Student: The target is pyridoxamine 5'-phosphate oxidase from Amycolatopsis. The site mixes greasy side chains with small hydroxyl groups, strand backbone and charged residues. How does a 78-residue minibinder cover the first while satisfying the rest?

The target sequence: MTKNAPPRPLDETALSAFLAEHTFGALATLKRDGRPHLSTVLYDWDPGTREVRISTTEDRLKVKQLRNNPTASLYVSSADHWKFAVVEGKAELSEVTRTPEGERRLFITLKTDKLYGTALDIA

The starting binder: DELEELIDELAADSPALGEFLRSVVAAFRDPDSEEGNFPLFEQVRAILAERARQSGPDAPRYARLAQRFLEALVREGQ

Co-folded model of the target and the binder:
């Protein structure tokens, strides 16, 4: 099947619904030398606050990187790659807490500055 | 252990796949291996998607197990 139309920009409502329907994406963070780092993350999206929330242990590279530079992006794609959303923003890190299992965990909260994405409509 | 159960089901016919999936889980659990986990995740996802496509009538069940495995795997890495 061939592509029938150019990519269609998604509005805020559609992008928020898309983020809520998916569970993981690629998080881009910055290393000290300015080079990007990519990690796959499970996230929660709050449409009311326009925030991404990620639970993580404190000893991950993404945590160290965000402590140094809070700039981050999250890319979420449908399984077939015809639709995607990108959240651009700055991250805040919660206090570290200890789980019943003894892990030291925190939340990354990505505060959205820009949200965009497109869909390809295949007829 | 959910991951072990999922590996047993996903790799029932392939000991080599089972060994590979266990090594991937070990890598996600080790923070020192974190830098390589993104491309490794993409490889695992592609491998399991192909096996689901080749599972005939079992394809929907295989895909659901694969999704559960991928979610559990990412959880181990964060």
């Amino acid at each position: 099947m061939t592509k029938n139309a150019p990519p269609r920009p998604l509005d805020e409502t559609a992008l928020s619904a898309f983020l809520a329907e998916h569970t993981f994406g690629a998080l881009a963070t910055l290393k000290r030398d300015g080079r990007p780092h990519l990690s796959t993350v499970l996230y929660d999206w709050d449409p009311g606050t326009r925030e991404v929330r990620i639970s993580t242990t404190e000893d991950r590279l993404k945590v160290k990187q965000l402590r140094n530079n809070p700039t981050a992006s999250l890319y979420v794609s449908s399984a077939d790659h015809w639709k995607f959303a990108v959240v651009e923003g700055k991250a805040e890190l919660s206090e570290v807490t200890r789980t019943p299992e003894g892990e030291r965990r925190l939340f990354i909260t990505l505060k959205t500055d820009k949200l965009y994405g497109t869909a390809l409509d295949i007829a | 252990d959910e991951l072990e159960e999922l590996i047993d089901e996903l790799a029932a016919d392939s000991p080599a796949l089972g060994e590979f999936l266990r090594s991937v889980v070990a890598a996600f659990r080790d923070p020192d291996s974190e830098e390589g986990n993104f491309p490794l995740f993409e490889q695992v996802r592609a491998i399991l998607a192909e096996r689901a496509r080749q599972s005939g009538p079992d394809a929907p069940r295989y895909a659901r197990l694969a999704q559960r495995f991928l979610e559990a795997l990412v959880r181990e890495g964060q």

Tutor: We can take the substitutions in turn, comparing each variant with the running best. Every structure and outcome here is a computed prediction, with nothing measured at the bench.

Student: Round 1 is F38R, in the binder's third helix. What happens?

Tutor: The modelled interface deteriorates sharply. The phenylalanine lies against target A26, L38, S39 and T40, whereas the arginine variant cannot be placed reliably. A long, charged side chain probably suits this uncharged patch poorly.

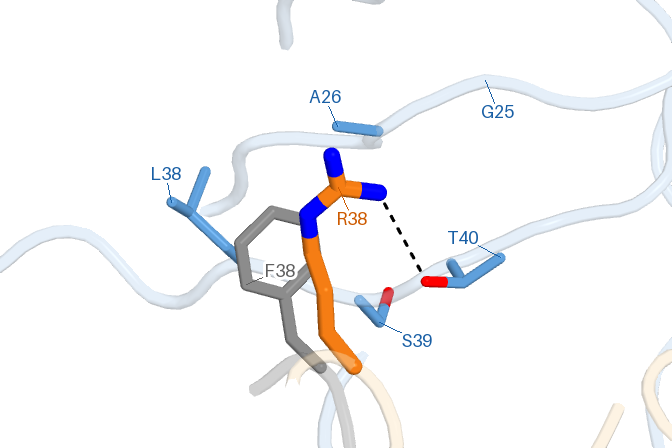
F38R, with the old side chain in gray, the new one in orange, and target G25, A26, L38, S39 and T40 in blue. Throughout, dashed lines are the polar contacts of just the one model drawn; some don't hold up in repeat predictions, and the text doesn't count them.

Student: And Q78Y, at the binder's C-terminus, in round 2?

Tutor: It brings a large deterioration. Glutamine hydrogen-bonds to the backbone of target L42 and S55; with tyrosine, no dependable arrangement emerges. The rigid ring may not fit where a slender amide does.

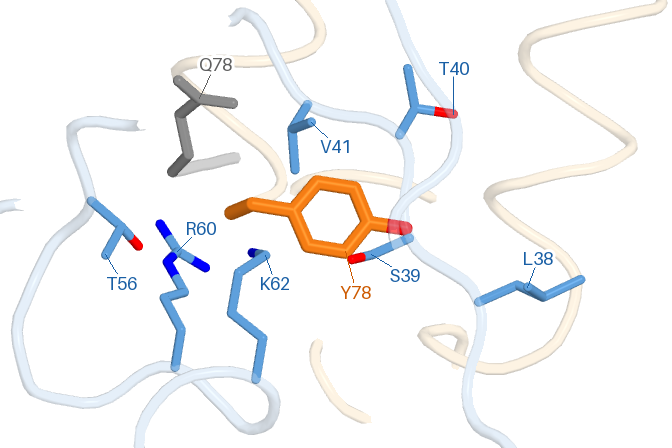
Q78Y near target T40, V41, T56, R60 and K62.

Student: What does F41A do in round 3?

Tutor: The modelled interface deteriorates. Binder F41, in helix 3, rests on target F24 and T40. Alanine presumably covers too little of that surface, and the binder's placement becomes uncertain.

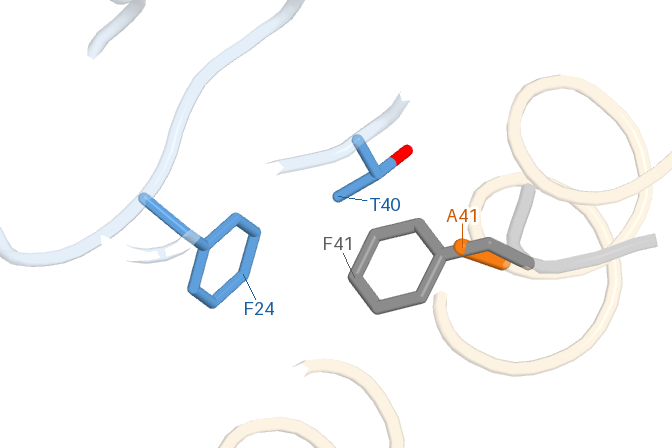
F41A beside target F24 and T40.

Student: Round 4 tries F41L at the same position.

Tutor: Here it deteriorates severely, again without a trustworthy pose. Leucine is hydrophobic too, so the contact with target F24 and T40 may depend on a flat aromatic ring.

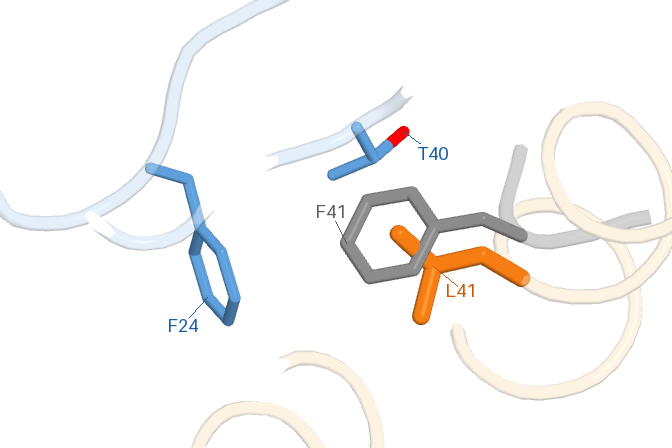
F41L beside target F24 and T40.

Student: How does F38H fare in round 5?

Tutor: The modelled interface improves greatly, and this becomes the running best. Histidine keeps the ring contacts with target A26, L38 and S39 and adds a hydrogen bond to T40. Binder H38 and N37 now both form backbone-to-backbone hydrogen bonds with target L38, and N37 also meets target S39 and bonds to T40's backbone. Binder E34 loses its hold on target R60 and L61. A compact polar ring seems to suit a strand that offers both packing and hydrogen bonds.

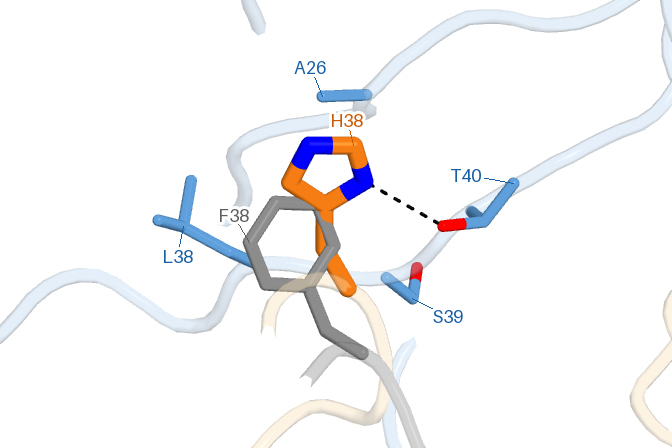
F38H with target A26, L38, S39 and T40.

Student: With H38 carried forward, what about P31L in round 6?

Tutor: A steep deterioration follows. This binder loop residue extends its contact from target D59 to R60 as well, and binder E34 returns to target R60 and L61. But binder N37 loses its contacts with target L38, S39 and T40, which appears to be a poor trade.

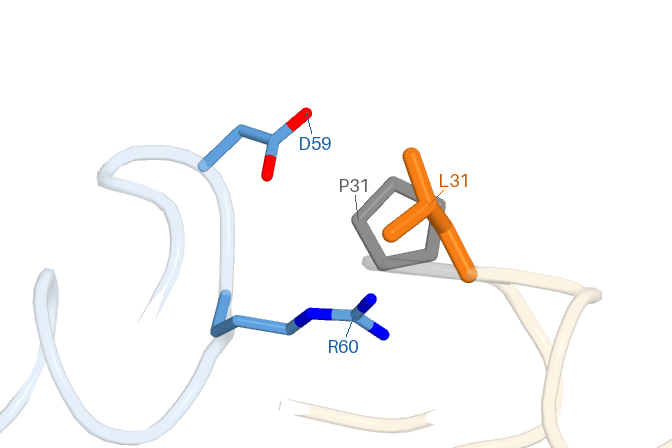
P31L beside target D59 and R60.

Student: Round 7 combines F41Y+Q67M+G77A.

Tutor: The modelled interface is essentially unchanged, so none is kept. Binder Y41 still covers target F24 and T40, consistent with a preference for a ring. In helix 4, M67 touches target F24 as glutamine does, and the backbone of A77 bonds to target R60 as well as K62.

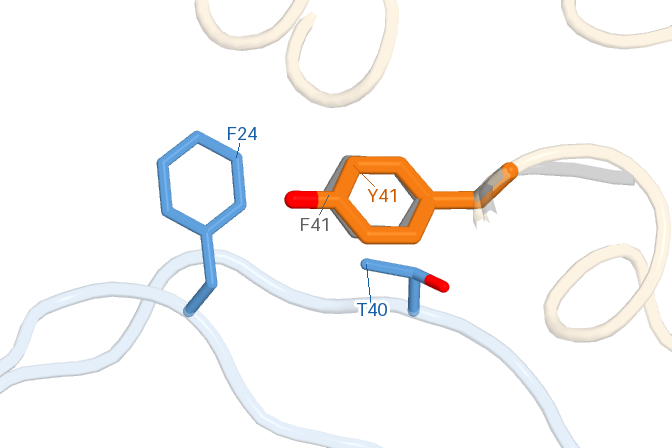
F41Y with target F24 and T40.

Student: What follows from G36M in round 8?

Tutor: The modelled interface deteriorates. The loop glycine only grazes target H37 and L38, and methionine finds no consistent partner. Binder N37 again leaves the strand while E34 engages target R60 and L61. Glycine's flexibility may help position its neighbour.

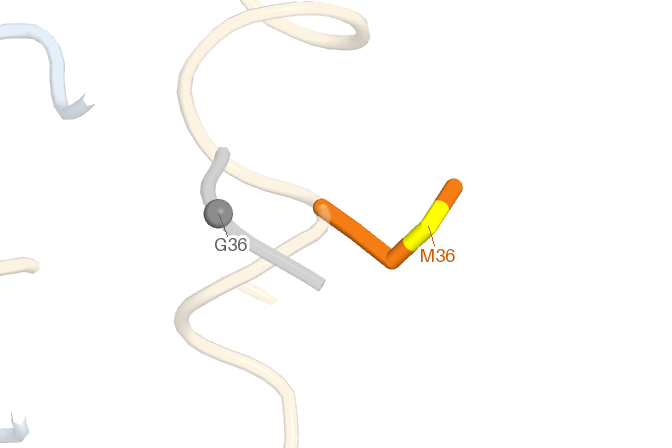
G36M, with the old binder laid onto the new pose and no target residue near enough to draw.

Student: And Q78N in round 9?

Tutor: Things stay about level, and the running best keeps glutamine. The shorter amide exchanges bonds to the backbone of target L42 and S55 for bonds to T40's backbone and to K62, while its own backbone engages target T56 and T57. The networks look comparably good.

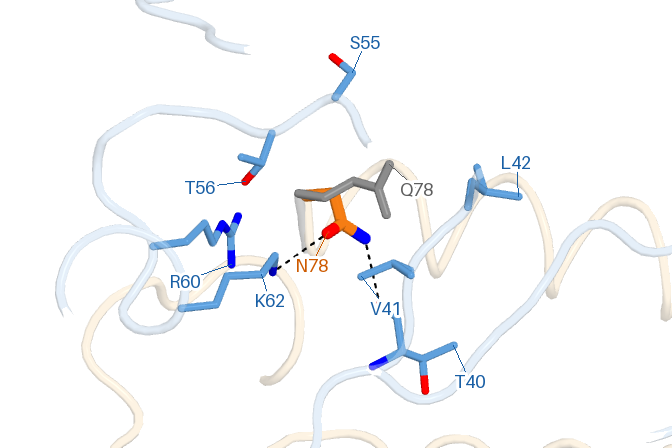
Q78N among target T40, V41, L42, S55, T56 and K62.

Student: Round 10 makes R29F+N37F+Q78S.

Tutor: The modelled interface deteriorates badly, leaving no credible pose. Binder R29 only skims target R60, but N37 and Q78 both hydrogen-bond to target backbone. Replacing those amides is a plausible cause, though no substitution is isolated.

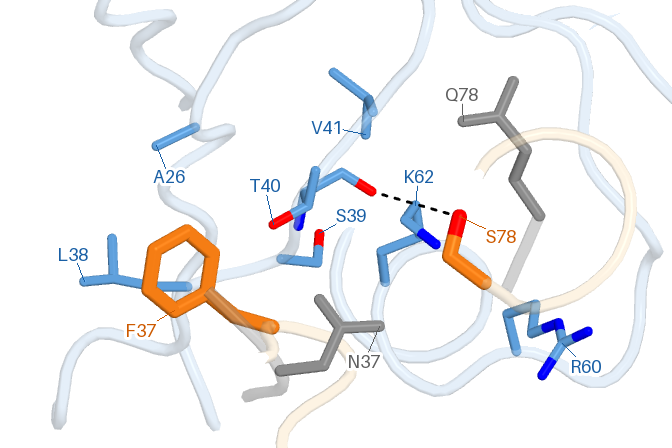
Q78S and N37F with target A26, L38, S39, T40, V41, R60 and K62.

Student: Round 11 applies Q78Y with H38 now present. How does that go?

Tutor: The deterioration is again large. Glutamine's bonds to target L42 and S55 give way to an unsettled complex, so tyrosine is disfavored on both backgrounds.

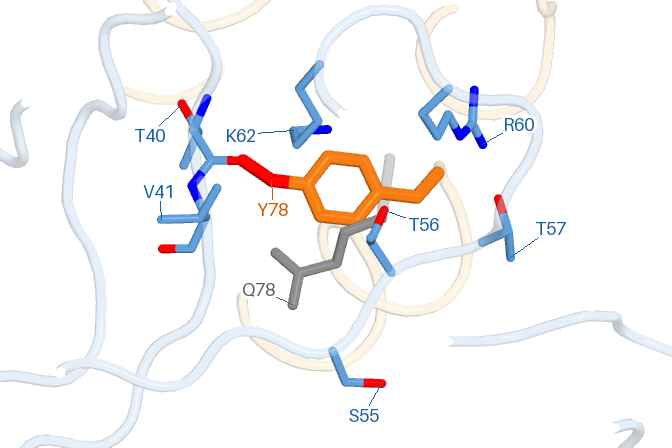
Q78Y near target T40, V41, S55, T56 and T57.

Student: What about R75N, in helix 4, for round 12?

Tutor: The modelled interface deteriorates markedly. Arginine leans on target L42, probably through its hydrocarbon stem, while the shorter asparagine hardly reaches it. Binder N37 and H38 also lose their backbone pairing with target L38.

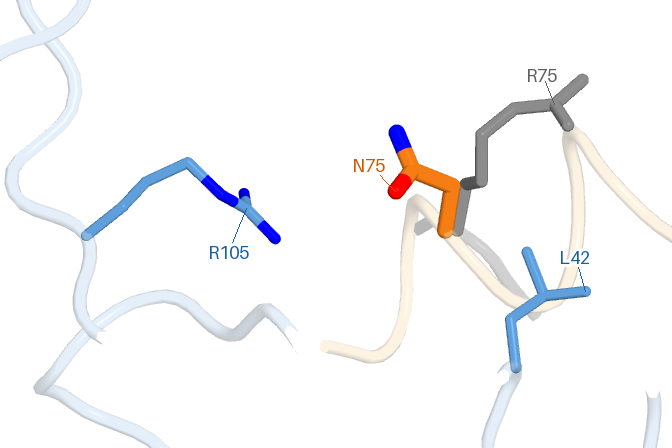
R75N with target L42 and R105.

Student: Round 13 brings E34W+Q67R+V74A.

Tutor: Together they cause a major deterioration. Binder position 34 stays marginal, and 67 loses target F24. Binder V74 spans target F24, T40, V41 and L42, whereas alanine reaches only L42. Thinner coverage may be responsible, but the effects cannot be separated.

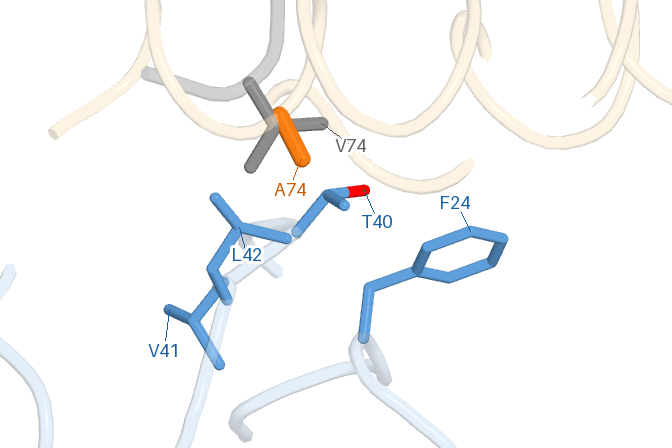
V74A with target F24, T40, V41 and L42.

Student: And D32K+Q67G+R75M in round 14?

Tutor: The modelled interface deteriorates strongly. Binder M75 still meets target L42 and K32 remains peripheral, but G67 loses target F24. Glycine might also loosen helix 4, and lysine puts positive charge near a basic stretch of the target. Any of the three could contribute.

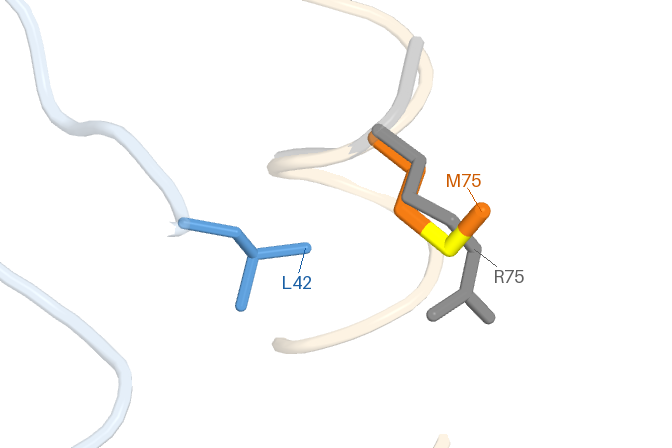
R75M beside target L42.

Student: What does S33A do in round 15?

Tutor: It produces a large deterioration. The loop serine just brushes target H37 and L61, and alanine has no lasting contact. Binder E34 gains contacts while N37 and H38 lose their backbone bonds to target L38, suggesting that serine helps shape the loop.

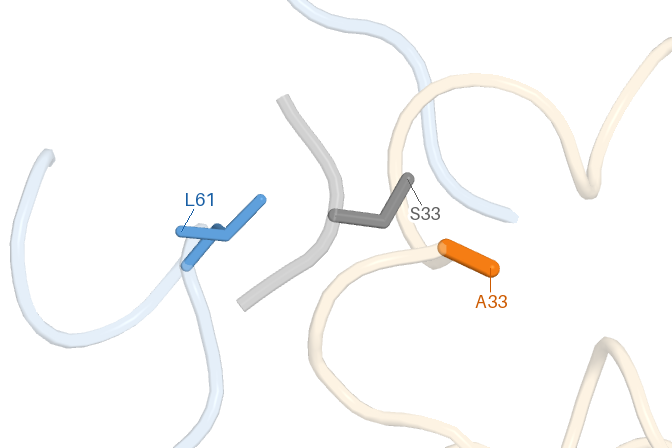
S33A near target L61.

Student: Round 16 is P31L+E71I+Q78N.

Tutor: The modelled interface improves, and all three enter the running best. Binder I71, in helix 4, touches target L42 as well as F24, replacing a charge beside greasy residues. Binder L31 adds target R60, and N78 repeats its round 9 network. Alone, P31L is strongly unfavorable and Q78N neutral, so E71I is a tempting explanation. But it is not tested separately, and the substitutions may depend on one another.

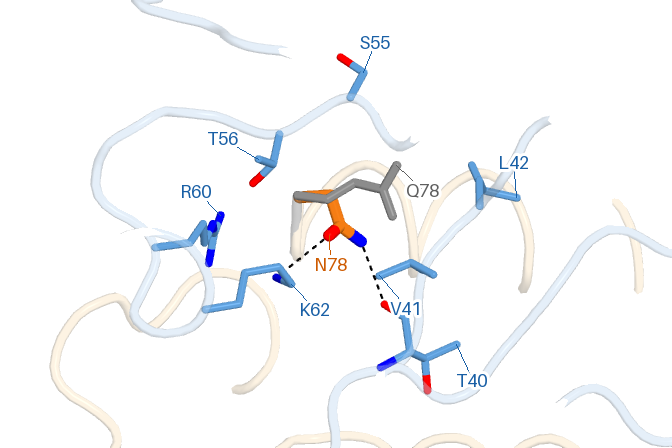
Q78N among target T40, V41, L42, S55, T56 and K62.

Student: From that design, round 17 tries L3A+E42L+V44A.

Tutor: A pronounced deterioration results. Binder E42 loses a faint contact with target H81, and positions 3 and 44 make no regular target contact before or after. Yet binder H38 loses target S39 and its backbone bond to L38. Direct contacts don't explain this; the binder's own packing may be disturbed.

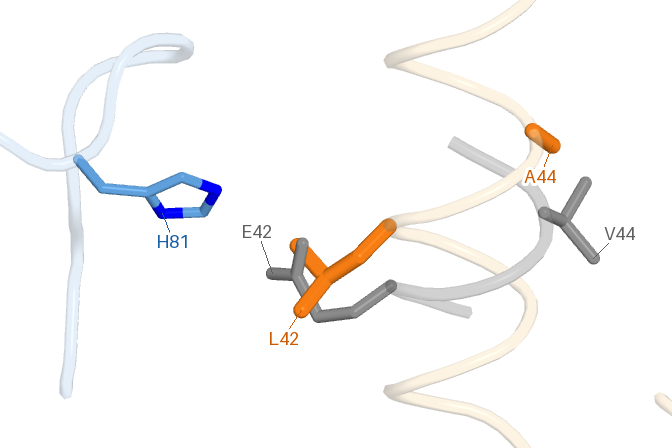
E42L and V44A with target H81.

Student: How about E35R+L70I+R75Y in round 18?

Tutor: The modelled interface deteriorates heavily, and the binder has no reliable placement. In the running best, L70 and R75 lie against target F24 and L42, while E35 scarcely meets target H37. Reshaping that face of helix 4 could spoil the fit, though the cause is unresolved.

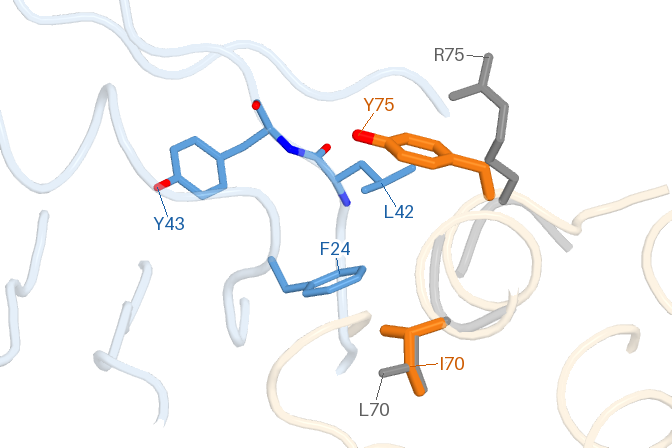
R75Y and L70I, with the variant laid onto the earlier design's pose, near target F24, L42 and Y43.

Student: Which design comes out best overall?

Tutor: The one from round 16, carrying P31L+F38H+E71I+Q78N. Its interface is confidently predicted and greatly improved over the start.

Its sequence: DELEELIDELAADSPALGEFLRSVVAAFRDLDSEEGNHPLFEQVRAILAERARQSGPDAPRYARLAQRFLIALVREGN

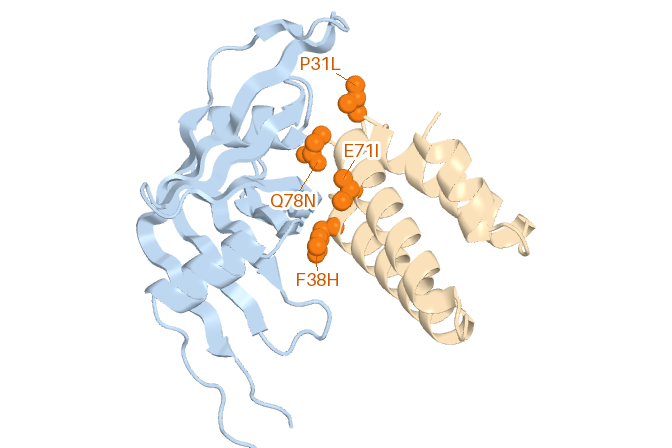
The whole final complex, with the target pale blue, the binder pale orange and the side chains that differ from the start as orange spheres.

Student: So what does this target want from a binder?

Tutor: The predictions favor backbone pairing with target L38, supplied by binder N37 and H38, with the compact polar ring of H38 also bonding to target T40. Beside that, they favor covering target F24 and L42 with an aromatic ring at binder position 41 and the nonpolar surfaces of L70, I71, V74 and probably the stem of R75. At binder position 78, they favor an amide that can reach target backbone.

They disfavor arginine at binder position 38, alanine or leucine at 41, asparagine at 75 and tyrosine at 78. They also argue for keeping binder S33 and G36, which hardly touch the target but seem to hold the neighbouring backbone where it can pair.